# Side-chain replacements in a minibinder for phosphoribosyl-AMP cyclohydrolase

A surface that mixes charged loops with exposed hydrophobic side chains poses a double problem: a binder must cover the nonpolar groups while compensating the polar ones for the water they lose. The site studied here, on phosphoribosyl-AMP cyclohydrolase from Haloquadratum walsbyi, was such a surface.

Target sequence: MTDDAVTGSQDDAEIEIRFNSDGLVPAIAQDADSGEVLMLAYVSPTALKRTRETGQAHYYSRSREELWKKGETSGHTQHIREIRADCDADTILYLVEQTGGACHTGHQSCFYRTLDGTEVTERVFDPETVYE

Starting binder sequence: GGGLSAEELAENRQLLQEDFIELYDTADDILYLVKEGPDSEETRALLEKLVREMYEFAEDIARLVEQFPDRREDFEMAMRVSEKLARRVEER

The predicted pose of the binder on its target:
């Protein structure tokens, strides 16, 4: 019987991401083990393609107008475990295994404070001393 | 004139956050090369380029942070980090 080969080759098409008028989509990075939301940045079609090809998170730098790979030289990379799209396919989620902290304050996540300013996570490194 | 619209402020706050993230990613690259990079002209040239880029992010942050006083302390820390790293590159 040859039905299995034909059936297996005709799975549903993958989700088409709806890039905005600037050709970008917001991307949320979330730690795949802890569930911690780490950061928000923007992704171009090229950045998404590179992310899928390499298994490493790529973004688009709006201030430099170019592709950006977090941790390219330092090794503080975000290894992709899974990429998800929201229900409208206009936001993506990078589920990642992150080396080091995502936030300049020394926290693993840039979302470390409540709206009233109370810190709700601890620093994983001291930004004042690590760069000495 | 009038102030920025709520949409414009939200856009600028997100751009400011992106610039902070990228400044510190650049700082991590600089620190790695200072500690682990080979003693070569290529490493020296790359370090000089990265220091310039770090300060370009800092300049963008300086312009944006005036709209967001709650981020001024973060900017001051970024400047201290940038100056420490620039000194380490010069001493290397």
């Amino acid at each position: 019987m040859t039905d299995d080969a034909v059936t297996g080759s005709q799975d549903d098409a993958e989700i088409e991401i709806r890039f905005n008028s600037d050709g970008l989509v917001p991307a949320i990075a979330q730690d795949a083990d802890s569930g911690e939301v780490l950061m928000l940045a923007y992704v171009s079609p090229t950045a998404l393609k590179r992310t899928r090809e390499t298994g490493q998170a790529h973004y688009y730098s709006r201030s430099r107008e170019e592709l950006w790979k977090k941790g390219e030289t330092s090794g503080h990379t975000q290894h992709i475990r899974e990429i998800r799209a929201d229900c409208d396919a206009d936001t993506i989620l990078y589920l990642v295994e992150q080396t080091g902290g995502a936030c300049h304050t020394g926290h693993q996540s840039c979302f470390y404070r409540t709206l009233d300013g109370t810190e709700v996570t601890e620093r994983v490194f001291d930004p004042e001393t690590v760069y000495e | 004139g009038g102030g920025l619209s709520a949409e414009e402020l939200a856009e600028n706050r997100q751009l400011l956050q992106e610039d902070f993230i990228e400044l510190y990613d650049t700082a991590d690259d600089i620190l790695y090369l200072v500690k682990e990079g080979p003693d070569s002209e290529e490493t020296r040239a790359l370090l000089e380029k990265l220091v310039r880029e770090m300060y370009e992010f800092a300049e963008d942050i300086a312009r944006l942070v005036e709209q967001f006083p709650d981020r001024r302390e973060d900017f001051e820390m970024a400047m201290r980090v940038s100056e420490k790293l620039a000194r380490r590159v010069e001493e290397r």

All structures and effects on binding were computed, not measured. In the starting model, helix 1 of the 92-residue binder ran from target Leu40 and Arg62, past Trp68, to Thr73 and His76. Helix 2 met target Arg64, and helix 3 lay against the target's C-terminal segment, Pro127 to Glu132. Each variant was made from, and compared with, the best design so far, called the baseline.

1. K35E was predicted to be neutral. Neither lysine nor glutamate at this helix 1 position made a lasting contact with the target, which probably explains why reversing the charge mattered so little. The starting design remained the baseline.

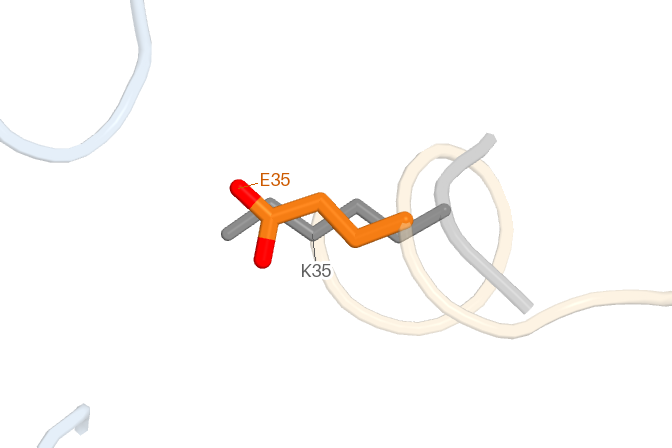
K35E is shown with the old side chain gray and the new one orange; target residues, blue in close-ups, are too distant to appear here. Only one of the repeated predictions is pictured each time, with dashes for its possible hydrogen bonds; the text goes by what most predictions agree on, which may be fewer bonds.

2. With Q14E/E22R/A27S/L33S, predicted affinity fell sharply, and no reliable complex could be modelled. In helix 1, Gln14 had hydrogen-bonded to the backbone of target Leu40, while Ala27 and Leu33 had rested against target Tyr131 and Thr73. Binder Glu22 had hydrogen-bonded to target Ser61 and lain against Trp68. An arginine there may have been repelled by target Arg62 and Arg64, although its effect was not isolated.

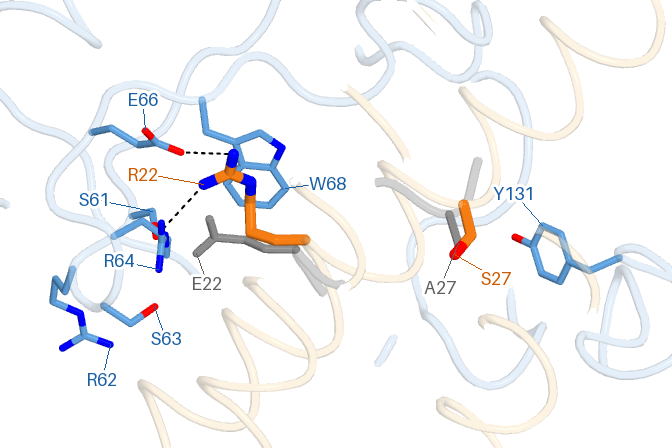
E22R and A27S are shown with target Ser61, Arg62, Arg64, Trp68 and Tyr131.

3. E22S/D74Y/L85W was expected to reduce affinity greatly, leaving the binding mode uncertain. Serine was probably too short to reproduce the contacts of binder Glu22 with target Ser61 and Trp68. In helix 3, Asp74 had only grazed the target, but Leu85 had met target Tyr131, where a bulky tryptophan may not have fitted.

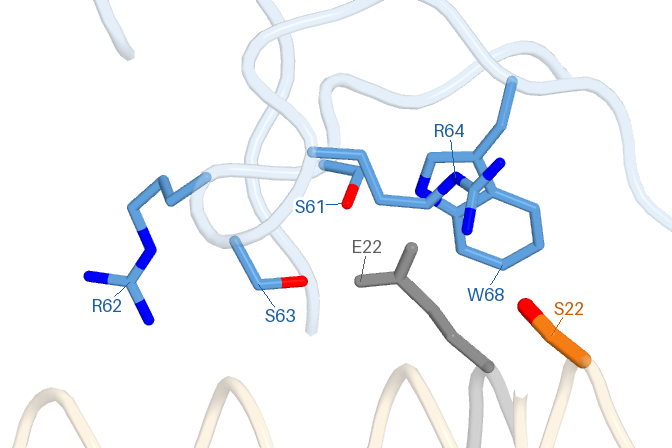
E22S is shown beside target Ser61 through Arg64 and Trp68.

4. E90A left predicted affinity essentially unchanged and was not retained. Near the end of helix 3, neither side chain engaged the target persistently, so removing the carboxylate apparently cost the interface nothing.

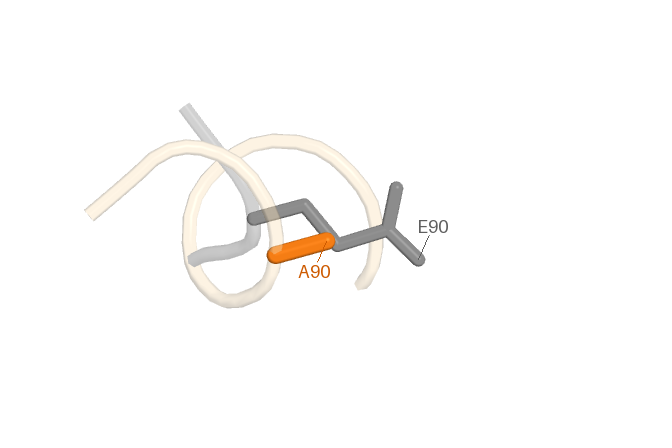
E90A is shown with no target residue near enough to draw.

5. E18K/D28N/F57Y/R80E was predicted to be strongly deleterious and gave no dependable complex. Binder Glu18 and Arg80 had formed salt bridges with target Arg62 and Glu128, respectively, and both reversals would have brought like charges together. The subtler replacements neutralized binder Asp28, a hydrogen-bond partner of target His76 and Tyr131, and added a hydroxyl to binder Phe57 beside target Arg64. Any of these could have contributed.

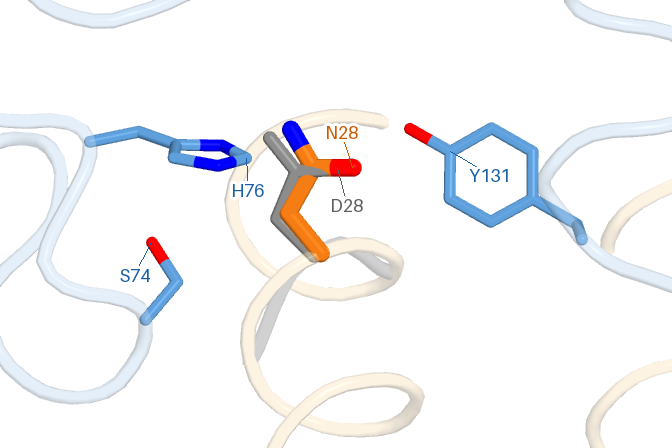
D28N, superimposed on the baseline pose, is shown with target Ser74, His76 and Tyr131.

6. L15G/Q17M/R80M was expected to hurt binding. Glycine gave up most of the packing of binder Leu15 against target Arg62 and may also have destabilized helix 1. Binder Met80 could not preserve the salt bridge to target Glu128, and binder Met17 found no stable partner. Packing between binder Lys84 and target Glu132 also disappeared.

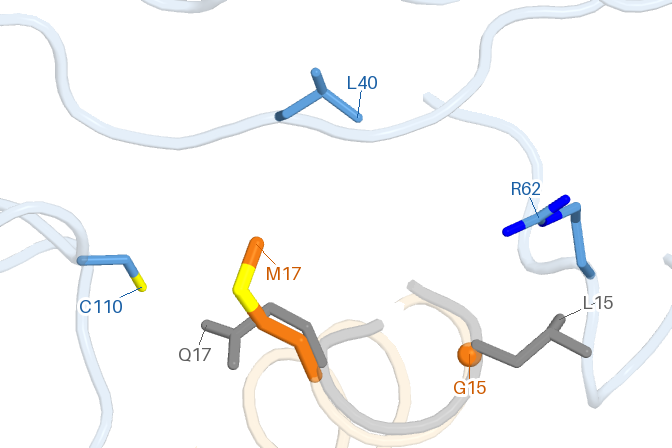
L15G and Q17M are shown with target Leu40, Arg62 and Cys110.

7. For Q14M/D19A/F57L/D60E, predicted affinity held about level, and the baseline stood. Helix 1 lost hydrogen bonds to the backbone of target Leu40 and to target Ser63. However, binder Met14 still covered target Leu40, and binder Leu57 still met target Arg64, while position 60 stayed peripheral. Those hydrogen bonds therefore seemed dispensable, unless another replacement offset their loss.

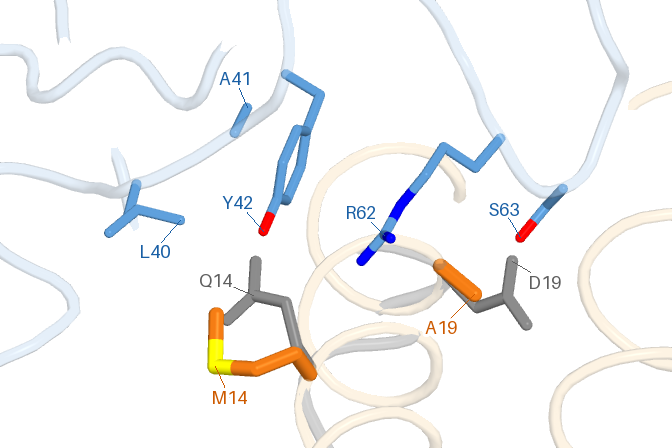
Q14M and D19A are shown near target Leu40, Tyr42, Arg62 and Ser63.

8. L15D/E18Q/D25Y/A27Q was predicted to diminish binding. The salt bridge to target Arg62 was lost at binder position 18 but gained at 15, and binder Gln27 kept contact with target Tyr131. Binder Asp25 had hydrogen-bonded to target Trp68 and the Gly71 backbone; tyrosine reached the backbone of target Gly101 instead. Neighbouring contacts shifted too, including the loss of binder Leu31 packing against target Val130, suggesting that helix 1 sat less favorably.

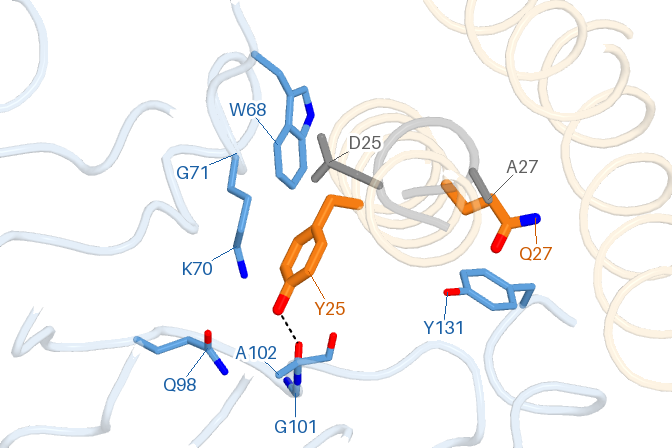
D25Y and A27Q are shown with target Trp68, Lys70, Gly71, Gly101 and Tyr131.

9. M77E was expected neither to help nor to hurt, and the baseline was kept. In helix 3, methionine had lain against target Pro127 and Glu128. Glutamate preserved the proline contact but put a like charge near Glu128, and binder Lys84 ceased to pack against target Glu132. The interface apparently tolerated both changes.

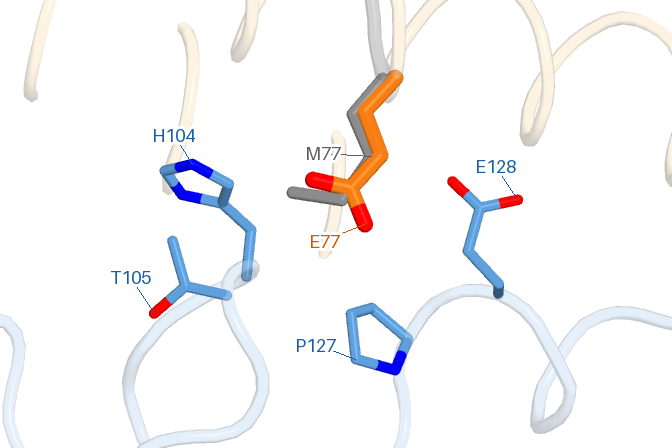
M77E is shown among target His104, Thr105, Pro127 and Glu128.

10. E18D/Y32K/D60N caused a steep fall in predicted affinity, with no well-defined docking. Aspartate kept the charge of binder Glu18 but, being one methylene shorter, may have reached target Arg62 and Tyr42 poorly. Lysine removed the ring that binder Tyr32 had laid against target Thr73 and Ser74. Binder Asp60, only marginally in contact, seemed a less likely cause.

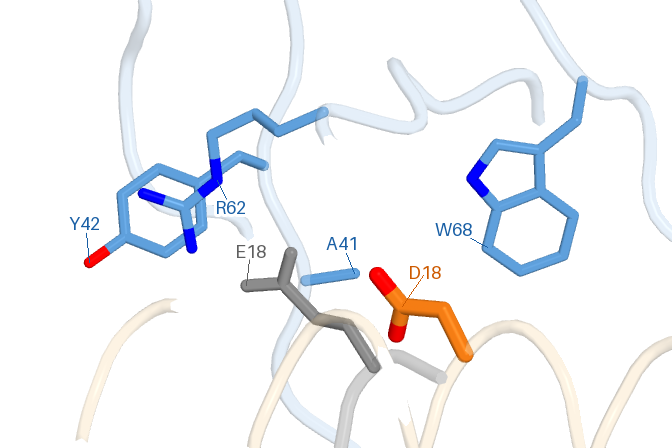
E18D is shown with target Ala41, Tyr42, Arg62 and Trp68.

11. A27V/Y32T/L33D/K84N was expected to hurt binding severely, and the binder could not be placed reliably. Binder Tyr32 and Leu33 had covered target Thr73, a role poorly suited to small or charged side chains, and β-branched valine and threonine may have weakened helix 1. In helix 3, asparagine could not form the salt bridges of Lys84 to target Glu128 and Glu132. These effects could not be separated.

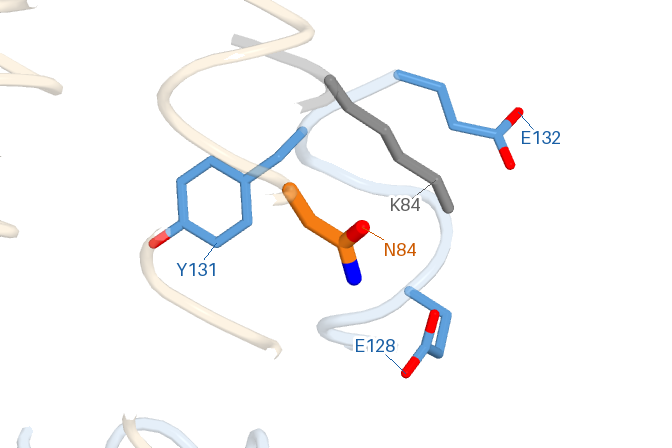
K84N, overlaid on the baseline pose, is shown with target Glu128, Tyr131 and Glu132.

12. I21F was predicted to diminish binding greatly. In the middle of helix 1, phenylalanine touched the same target residues as isoleucine: Met39, Trp68 and Cys110. Packing of binder Lys84 against target Glu132 was lost, but that had also happened in neutral variant 9. The contacts thus did not explain the result; possibly the rigid ring fitted this hydrophobic patch less well.

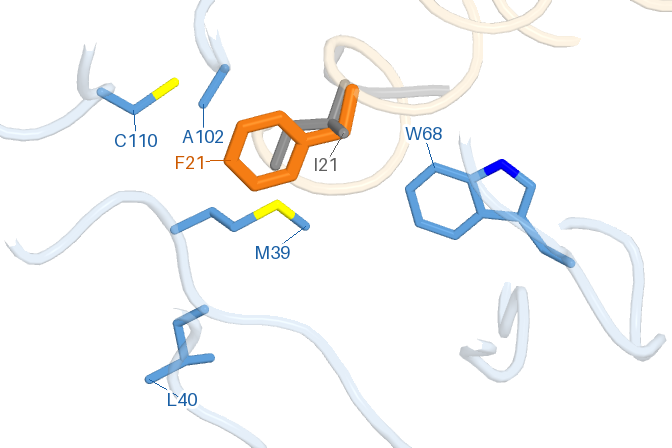
I21F is shown with target Met39, Leu40, Trp68, Ala102 and Cys110.

13. With E53I/M77E/K84I, predicted affinity rose, and the variant became the baseline. Binder Ile84 exchanged the lysine's salt bridges for packing against target Tyr131, while still touching Glu132, and binder Arg88 gained a hydrogen bond to the Tyr131 backbone. In helix 2, Ile53 stayed against target Arg64 without the former salt bridge. Binder Glu77 only brushed target Pro127. Because M77E alone had been neutral, one or both isoleucines probably contributed, perhaps by burying nonpolar surface.

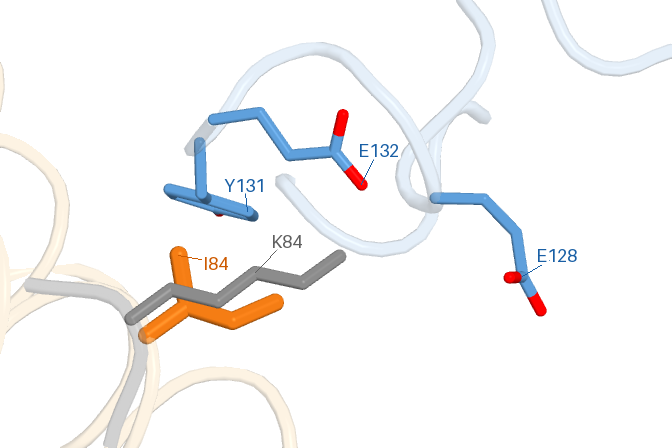
K84I is shown beside target Glu128, Tyr131 and Glu132.

14. E11K/E18F/E22Q/E56L was predicted to be highly deleterious, yielding no trustworthy complex. Every replacement removed a carboxylate facing the target's Ser61 to Arg64 segment. Binder Glu11 and Glu18 had paired with target Arg62, binder Glu56 with target Arg64, and binder Glu22 with target Ser61. Charge complementarity with this basic loop was probably lost.

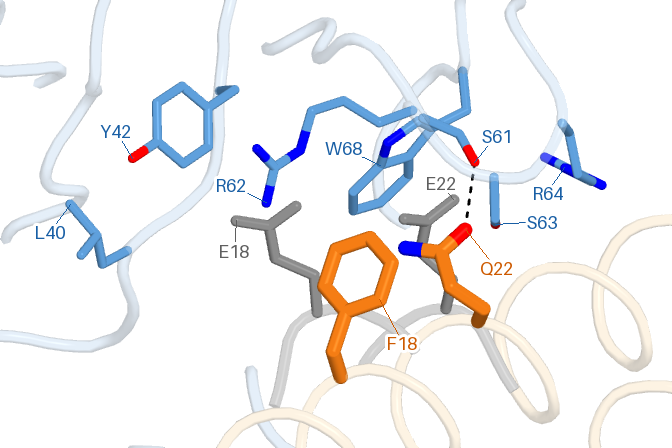
E18F and E22Q are shown with target Tyr42, Ser61, Arg62, Arg64 and Trp68.

15. D28S/D29G/R88K was expected to reduce affinity markedly, and its placement was unresolved. Binder Asp28 had hydrogen-bonded to target His76, and binder Asp29 to the backbone of target Ser74. Serine offered less reach and glycine no side chain. Lysine may also have been a poor substitute for binder Arg88, which had hydrogen-bonded to the backbone of target Tyr131 and Glu132.

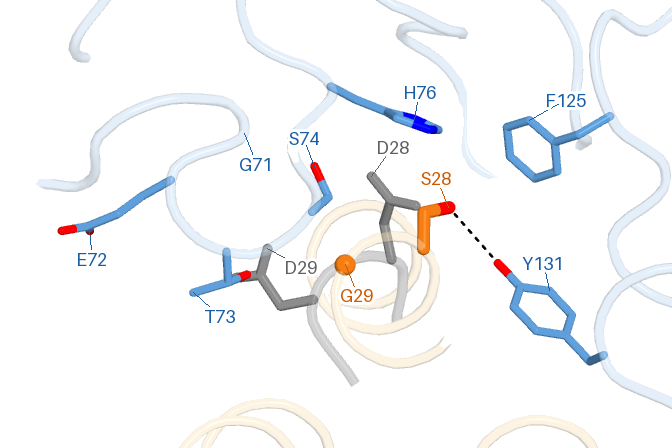
D28S and D29G are shown near target Thr73, Ser74, His76 and Tyr131.

16. On making I84K, predicted affinity fell sharply, and no convincing bound arrangement remained. This reversal isolated binder Ile84, suggesting that its packing against target Tyr131 and Glu132 was important to the baseline. Lysine had been compatible with the starting complex, however, so the size of the penalty probably depended on binder Ile53, Glu77 or both.

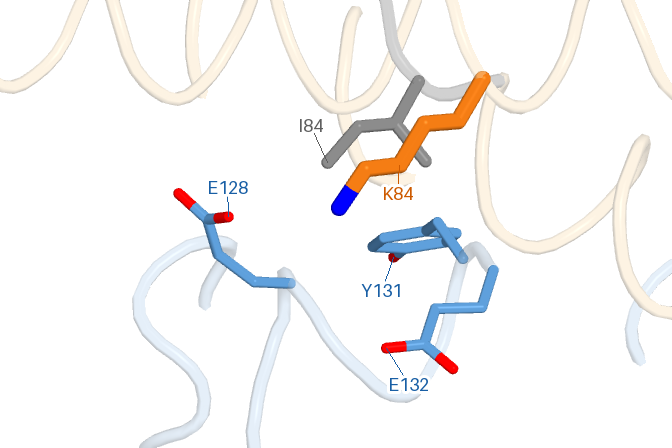
I84K is shown beside target Glu128, Tyr131 and Glu132.

17. L50K was predicted to boost binding and was carried forward. Leu50 in helix 2 had made no persistent target contact, whereas lysine reached target Thr73. Its long, flexible chain and charged tip may have suited the edge of this polar loop better than leucine did.

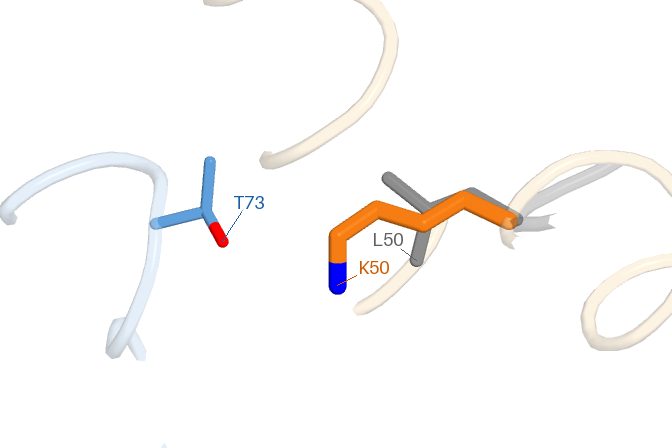
L50K is shown with target Thr73.

18. D19N was predicted to be neutral and was not adopted. The amide hydrogen-bonded to target Ser63 just as the carboxylate had. Together with the alanine tolerated in variant 7, this suggested that binder position 19 did not need a charge.

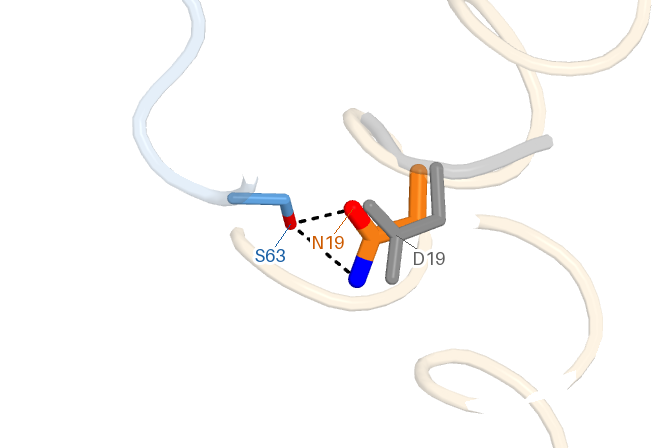
D19N is shown with target Ser63.

19. E7A/E11D/L23F/D28E was expected to enhance affinity and became the baseline. In helix 1, Asp11 kept the salt bridge to target Arg62, and Glu28 kept the hydrogen bond to target His76 while losing contact with Ser74. Binder Ala7 and Phe23 had no regular target partner. The contacts did not account for the gain, which might have arisen from helix stability or internal packing. Binder Lys50 also left target Thr73, so that contact was apparently not essential.

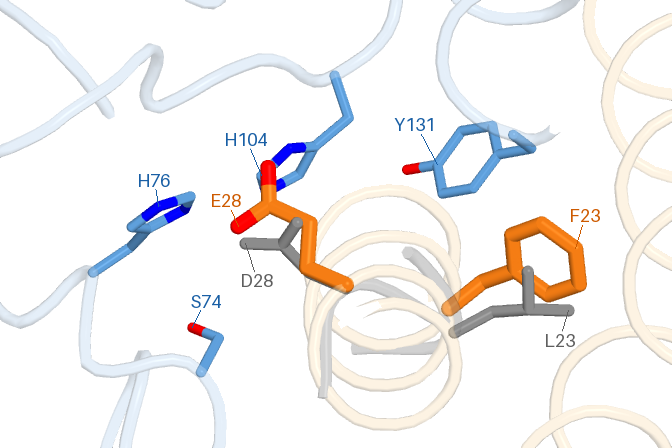
D28E and L23F are shown with target Ser74, His76, His104 and Tyr131.

Variant 19 was the best design overall, carrying E7A/E11D/L23F/D28E/L50K/E53I/M77E/K84I. Its predicted affinity was far above that of the starting design, and its interface was modelled with confidence.

Final binder sequence: GGGLSAAELADNRQLLQEDFIEFYDTAEDILYLVKEGPDSEETRALLEKKVRIMYEFAEDIARLVEQFPDRREDFEEAMRVSEILARRVEER

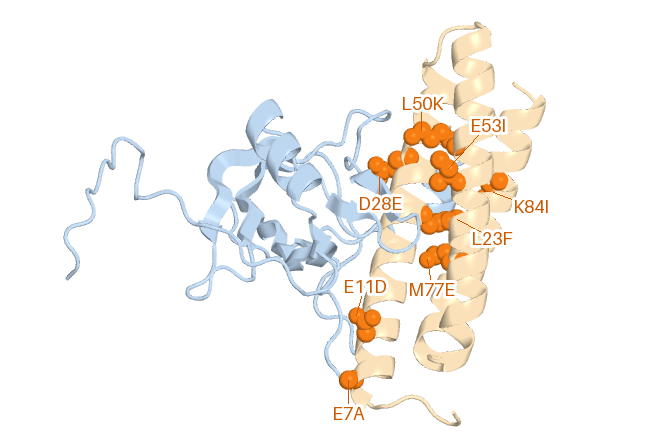
The final complex is shown with the target pale blue, the binder pale orange and the side chains that differ from the start as orange spheres.

Taken together, the predictions favored a binder whose first helix surrounded a compact hydrophobic residue with acidic ones. Ile21 suited target Met39, Trp68 and Cys110 much better than phenylalanine did. Around it, the preferred binder residues were Glu18 and an acid at 11 for target Arg62, Glu22 for target Ser61, Asp25 for target Trp68 and Gly71, and an acid at 28 for target His76. Binder Asp29, Tyr32 and Leu33 covered the target loop at Thr73. These surrounding preferences were less certain, because the positions were only replaced in combination.

At the target's C-terminus, the predictions favored nonpolar packing around Tyr131, supplied by binder Tyr24, Ala27, Leu31, Val81, Leu85 and, with the most direct evidence, Ile84, while binder Arg88 held the adjacent target backbone. Lysine was preferred to leucine at binder position 50, whereas positions 14, 19, 35, 77 and 90 tolerated some change. The changes to avoid were phenylalanine at 21, a return to lysine at 84, and combinations that stripped acids from positions 18, 22, 25 or 28, shortened Glu18, or removed the large side chains covering target Thr73.